# Side-chain edits to a minibinder against FliS

The target site on the bacterial flagellar secretion chaperone FliS poses a mixed chemical problem. Its helices present leucine, isoleucine and aromatic side chains among acidic and basic ones, so a binder must cover nonpolar surface while accommodating nearby charges. All structures and binding outcomes here are predicted by computation, and none is measured.

Target sequence: MSTYGNYQNAYKKASVNTLDQTKLIIMLYDGAIKNASFAVEHMKSGQIEKVHDCLIKTKNIVTELMATLNMDRGGDIAKNLQSLYSYMFSQLIEANMNKKTEPVVIVIDLLKELRAAWTQINSKKKNDAKTQNTPEKGKMQNNQENAEKRISVRG

Starting binder: MPERAREIIARALVRFLKEAGREGELEEFLREYRRLRAAGDTRSARRLLRRYLFKMIEYLISQ

Predicted starting complex, target first:
């Protein structure tokens, strides 16, 4: 068994998994928000089969988000995020059963607030990757190293 | 953002702060959230909730 590609692929896979997992989560939020928003529009236009389809897609994406939780490492704290997803799941079932927009709007609002937090985490991860060798120096040296980096890039 | 969604998030954040042993932050969160809610300042309340959601998620992924 040749290992030449396995070493390179393993390195890329580990790096991709770290950044791609946060990006994957954000993409799941975007998909859920998009489908939930379509469901609201279809409710307004009376397109009941499209409402059903969009709510099922939204519910499945919330299930995928729950699957991203590491309950073993997060313990009781992970349960707090899981409870938000479980609430969304219940609201989507209620909305689909009763064809009501209010539970879907609540889910959209929850998803948007959580997505905003994940986007902020993704931005922090990108910044940390750029300055990974200076985490304890970020307060004082952040200004100094940023200026140094700008000069080096120009040079 | 409906008040019900804010209350659901706030409850999850209170549990997080208690379980993480962050009593000082819990007291500050409750004081600020209650003040903003009483003032009807929903925009600031939403911003407060986002700030603490970031802390909760950051904590979870750092484990």
């Amino acid at each position: 068994m040749s290992t030449y590609g396995n070493y390179q692929n393993a390195y890329k896979k580990a790096s991709v998994n770290t950044l791609d997992q946060t990006k994957l989560i954000i993409m799941l939020y975007d998909g859920a928000i998009k489908n939930a928003s379509f469901a609201v529009e279809h409710m307004k236009s009376g397109q009941i089969e499209k409402v059903h389809d969009c709510l099922i897609k939204t519910k499945n994406i919330v299930t995928e988000l729950m699957a991203t939780l590491n309950m073993d490492r997060g313990g009781d704290i992970a349960k707090n995020l899981q409870s938000l997803y479980s609430y969304m799941f219940s609201q989507l079932i209620e909305a689909n059963m009763n064809k009501k927009t209010e539970p879907v709007v609540i889910v959209i609002d929850l998803l948007k607030e959580l997505r905003a937090a994940w986007t902020q985490i993704n931005s922090k991860k990108k910044n940390d990757a750029k300055t990974q060798n200076t985490p304890e120096k970020g307060k004082m040296q952040n200004n100094q190293e940023n200026a140094e980096k700008r000069i080096s890039v120009r040079g | 953002m409906p008040e019900r969604a804010r209350e659901i998030i706030a409850r999850a954040l209170v549990r997080f702060l208690k379980e993480a042993g962050r009593e000082g932050e819990l007291e500050e969160f409750l004081r600020e959230y209650r003040r903003l809610r009483a003032a009807g300042d929903t925009r600031s309340a939403r911003r407060l909730l986002r700030r603490y959601l970031f802390k909760m998620i950051e904590y979870l992924i750092s484990q």

The 63-residue binder meets FliS mainly through its helices 1 and 3. Each step edits the working design, the best so far, and is compared with it. Edits always refer to the binder, and contact partners belong to FliS.

## Step 1: M56V

M56, in binder helix 3, packs against target L81. With valine there, the design is far less likely to bind, by the model. V56 keeps no steady contact, the pose shifts, and binder F16 loses target I77. The short, branched side chain probably cannot replace methionine's reach. The edit is dropped.

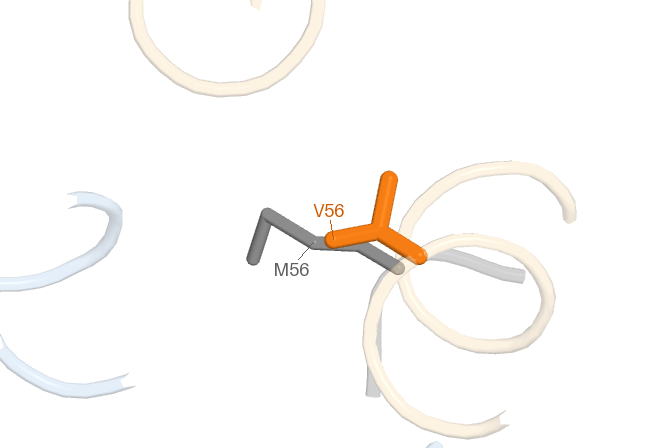
M56V, with the old binder laid onto the new pose, the old side chain gray and the new one orange; target residues, blue in close-ups, are too distant to be drawn. Throughout, dashed lines are the polar contacts of just the one model drawn; the discussion ignores those that don't recur across predictions.

## Step 2: R15N

R15, in helix 1, hydrogen-bonds to target N80 and S83. The asparagine variant comes out ahead in the prediction and becomes the working design. N15 only grazes N80, while binder R4 gains a salt bridge to target E102. The arginine's hydrogen bonds appear dispensable, but the local contacts do not explain the gain.

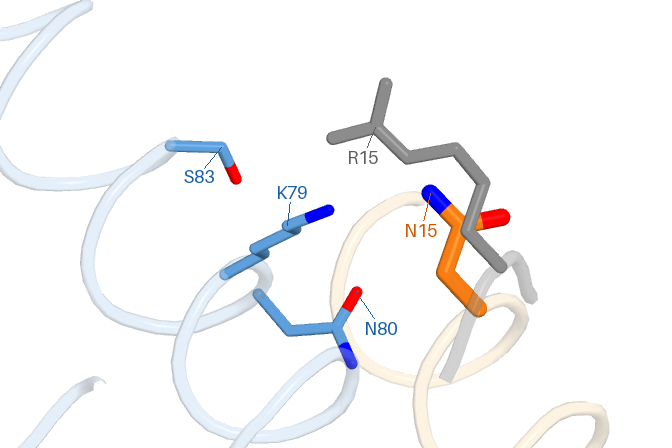
R15N beside target K79, N80 and S83.

## Step 3: I8V, I57L and E58D

Binder I8 rests on target Y87 and L110. In helix 3, I57 touches W118 and I121, and E58 lies against I121 and K124, pairing with the lysine's charge. By the model, the variant is more likely to bind, and all three edits are kept.

V8 retains its partners, D58 preserves the salt bridge, and L57 adds target L81 and A117. Leucine, branching farther from the backbone, may fit this nonpolar patch better, though its contribution is not isolated.

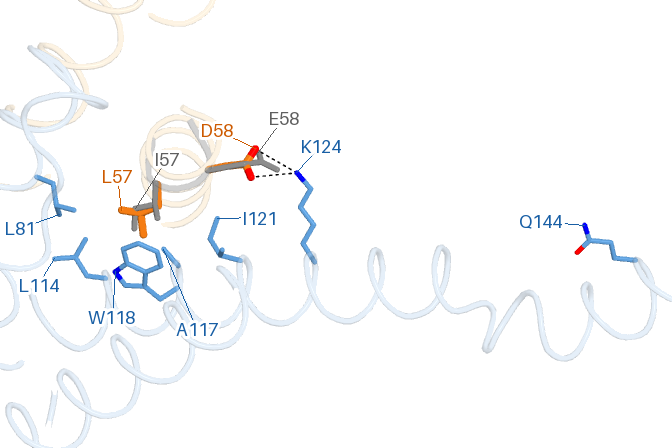
I57L and E58D with target L81, A117, W118, I121 and K124.

## Step 4: F16A and L60W

Binder F16 and L60 both contact target I77, and L60 also reaches A78. The pair of edits falls far behind in the prediction and is discarded. A16 merely brushes N80, W60 holds only I77, and binder L57 loses L81. Removing the phenyl ring may uncover I77, or the bulky indole may fit poorly; either could be responsible.

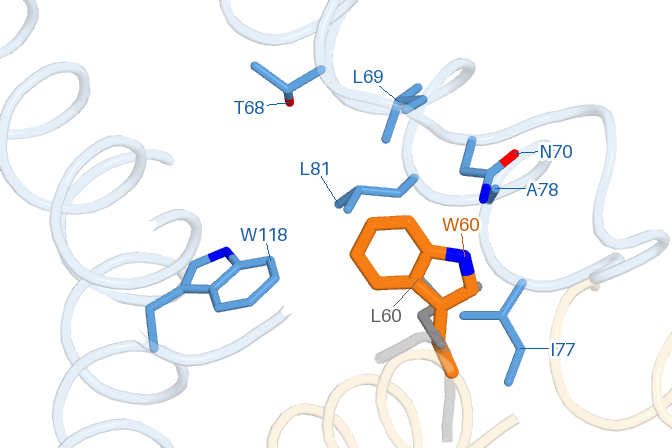
L60W among target L69, I77, A78, L81 and W118.

## Step 5: A5V and L60M

Binder A5, early in helix 1, touches target L110, while L60 sits on I77 and A78. This variant comes out ahead in the prediction, and both edits carry forward. V5 extends to I106 and D109, and M60 adds L69 and L81. Valine's extra carbons and methionine's flexible chain plausibly fill space at opposite ends of the site, but the credit cannot be divided.

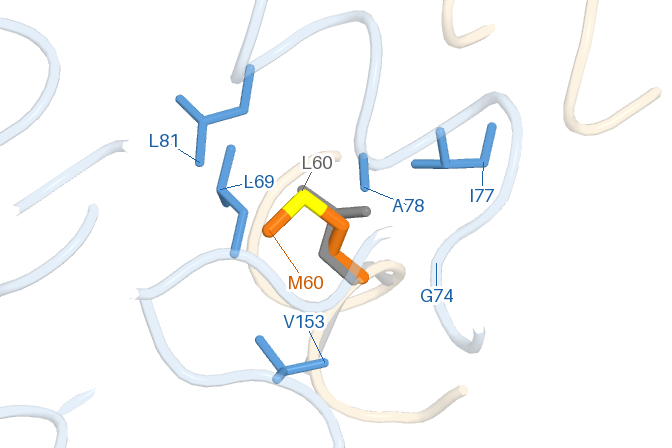
L60M with target L69, I77, A78 and L81.

## Step 6: I9L, E25D and I61L

Binder I9 contacts target L110 and E113, and I61 contacts W118, I121 and V153. E25, in helix 2, has no stable partner. The prediction is essentially level, so the working design stands. L9 gains L84, but L61 loses V153 and binder L57 loses L81, changes that may offset one another. D25 also stays off the target.

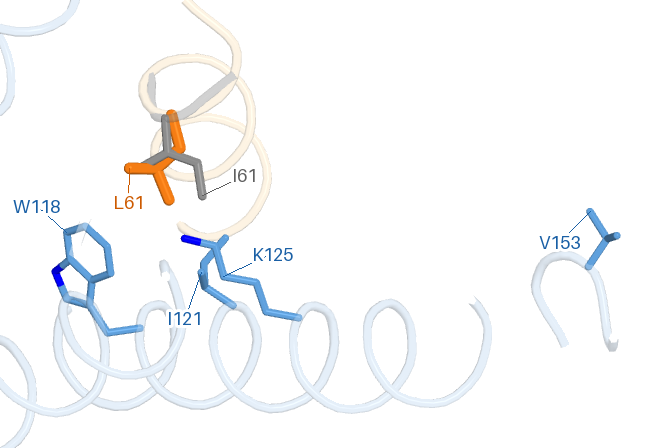
I61L near target W118, I121, K125 and V153.

## Step 7: M1S, I9L and I61L

The same isoleucine edits accompany a change to binder M1, which lies on target D109 and E113. By the model, binding is about as likely as before, and nothing is kept. S1 skims E102 and I106, L9 again reaches L84, and L61 retains only I121. The terminal methionine seems to contribute little.

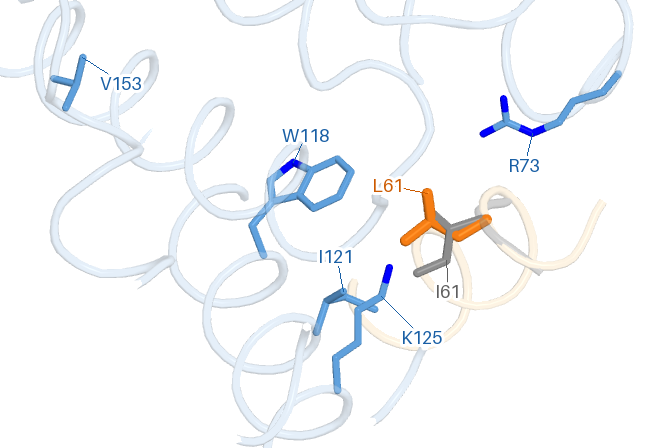
I61L with target R73, W118, I121 and V153.

## Step 8: I9L and I61L

Only binder I9, on target L110 and E113, and I61, on W118, I121 and V153, change here. The variant draws level in the prediction and is not adopted. L9 picks up L84 and binder F54 picks up K124, while L61 keeps just I121 and L57 leaves L81. These isomer swaps appear to redistribute packing without improving it.

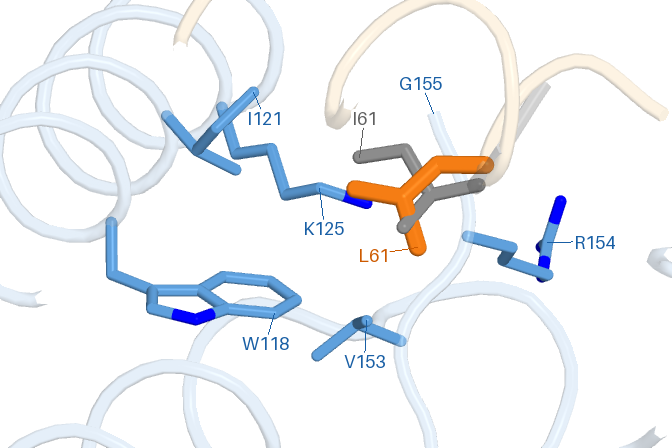
I61L beside target W118, I121, K125 and V153.

## Step 9: I9L, N15A and L57M

Besides I9, on target L110 and E113, this step alters binder N15, which grazes N80, and L57, which contacts L81, A117, W118 and I121. The result is less likely to bind, by the model, and is set aside.

L9 adds L84 and A15 still grazes N80. M57 trades L81 for L114, and binder M60 loses A78. Since I9L was tolerated earlier, L57M or N15A is the likelier cause. Losing L81 is an incomplete explanation, as that also happened in level steps.

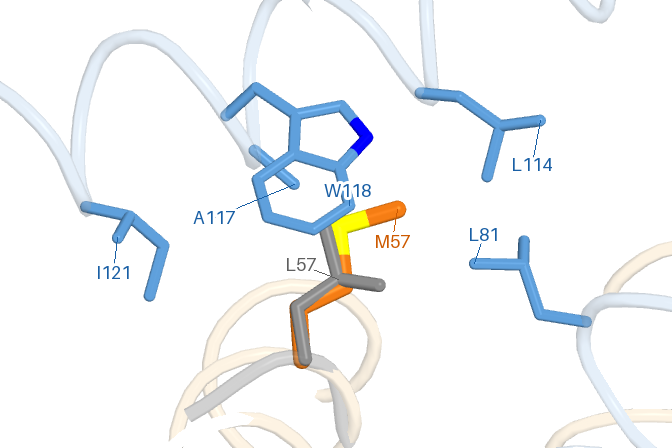
L57M among target L81, L114, A117, W118 and I121.

## Step 10: P2E, A12V and I61L

Binder P2 lightly touches target D109, A12 sits on L84, and I61 meets W118, I121 and V153. The prediction hardly moves, and the edits are not retained. E2 lands near the like charge of target E102. V12 adds N80, but binder V8 loses L110 and L61 loses V153, so gains and losses may cancel.

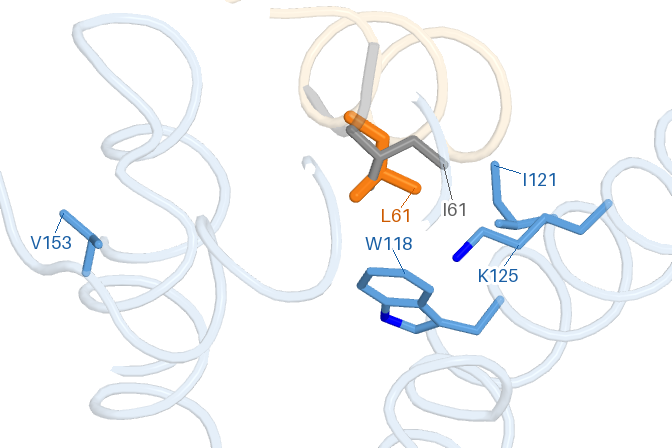
I61L facing target W118, I121 and V153.

## Step 11: R50V and I61L

Binder R50, in helix 3, lies against target E113 and A116 and forms a salt bridge with E113. I61 covers W118, I121 and V153. The variant comes out far behind in the prediction and is dropped.

The pose shifts, leaving V50 with glancing contacts, L61 just brushing R73, and binder F16 off I77. Because I61L was tolerated before, the likely cause is losing arginine's charge and long chain.

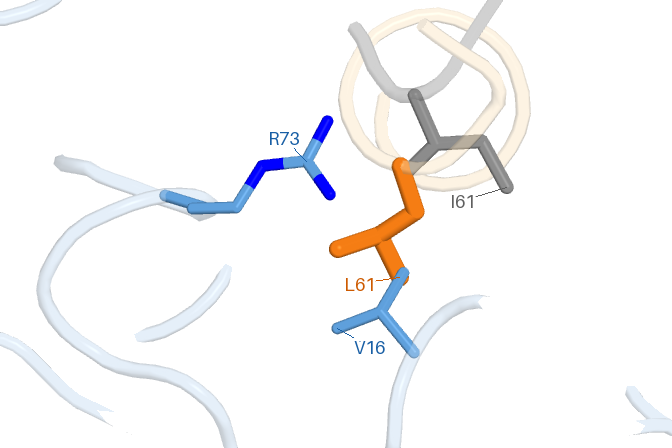
I61L near target V16 and R73, with the old binder laid onto the new pose.

## Step 12: A12V and E19Q

Binder A12 rests on target L84. E19, also in helix 1, hydrogen-bonds to N80 but presses against the like-charged D76. By the model, the variant is about equally likely to bind, so the working design remains. Q19 keeps both contacts without the charge, and V12 adds N80 while binder V8 again loses L110. Any repulsion from D76 may be minor, or its relief masked by A12V.

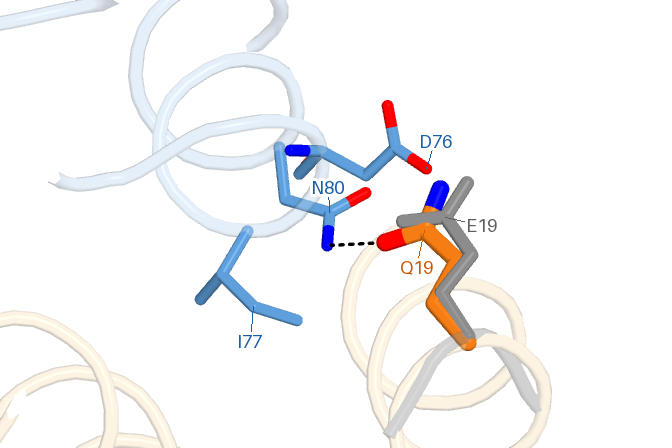
E19Q with target D76, I77 and N80.

## Step 13: L53R

Binder L53, in the middle of helix 3, packs against target E113 and L114. Arginine makes the design far less likely to bind, by the model, and is rejected. No reliable pose emerges, so new contacts cannot be assigned. Although E113 offers an opposite charge, the position probably needs a nonpolar side chain against L114.

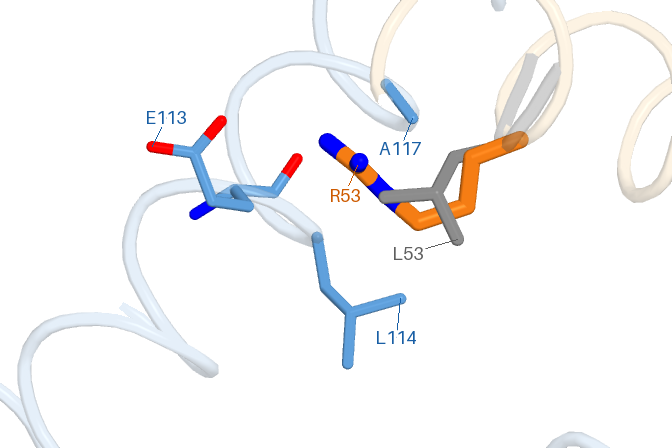
L53R laid onto the earlier design's pose, with target E113, L114 and A117.

## Step 14: I9S

Binder I9 covers target L110 and E113. With serine, the design lands far behind in the prediction, and isoleucine stays. S9 makes only faint contact with L84 and L110, and neighboring binder V8 loses L110. Given that leucine was tolerated, this position appears to need nonpolar bulk more than one exact shape.

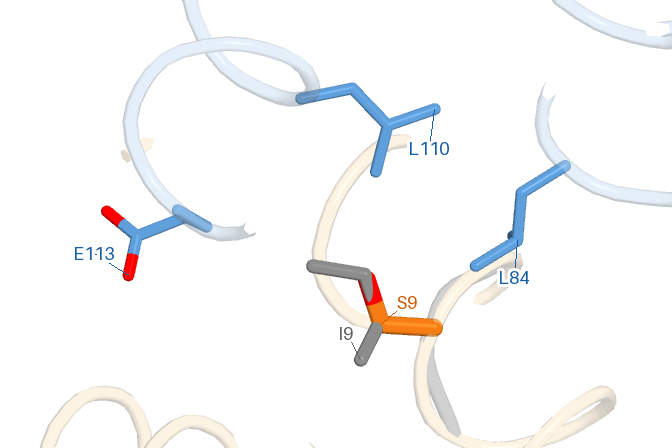
I9S beside target L84, L110 and E113.

## Step 15: I61L

Binder I61, on target W118, I121 and V153, is now edited alone. The prediction is about unchanged, and the edit is not kept. L61 holds W118 and I121 but releases V153, suggesting that this loop contact matters little.

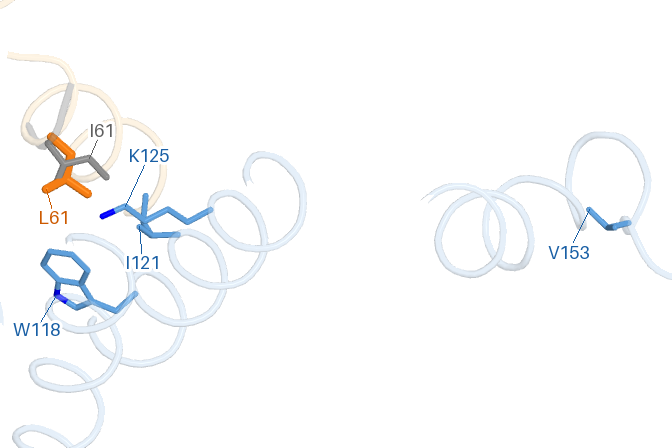
I61L with target W118, I121, K125 and V153.

## Step 16: I9L, L36Y and I61L

The swaps at I9, on target L110 and E113, and I61, on W118, I121 and V153, join an edit to binder L36, a helix 2 residue without a steady partner. The variant finishes level in the prediction and is not adopted. L9 adds L84, L61 loses V153, and Y36 remains off the interface, which probably explains why it makes little difference.

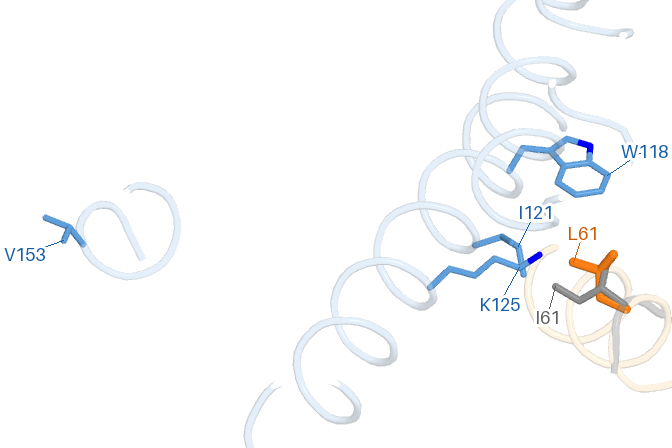
I61L alongside target W118, I121 and V153.

## The final design

The best design is the one from step 5, carrying A5V, I8V, R15N, I57L, E58D and L60M. By the model, it is far more likely to bind than the start, and its interface is predicted with confidence.

Final binder: MPERVREVIARALVNFLKEAGREGELEEFLREYRRLRAAGDTRSARRLLRRYLFKMLDYMISQ

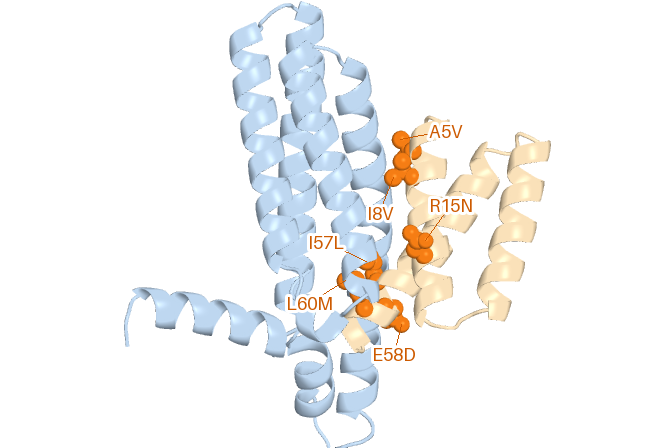
The final complex, with FliS pale blue, the binder pale orange and side chains that differ from the start as orange spheres.

## What FliS wants from a binder

The predictions favor nonpolar packing from both contacting helices. In helix 1, binder V5, V8 and a leucine-sized residue at 9 cover target L110, while F16 meets I77. In helix 3, binder L53 covers L114, L57 spans L81 to I121, M60 lies between L69, I77 and L81, and isoleucine or leucine at 61 meets I121. Opposite charges accompany this packing: binder R46 and R50 pair with target E113, and an acid at 58 pairs with K124.

The predictions disfavor a small polar residue at binder position 9, arginine at 53, and valine at 56 or, probably, 50. F16A with L60W, and N15A with L57M, are disfavored as combinations whose individual effects remain unresolved. The binder's N-terminus and the tested helix 2 positions appear tolerant, but changing them brings no predicted gain.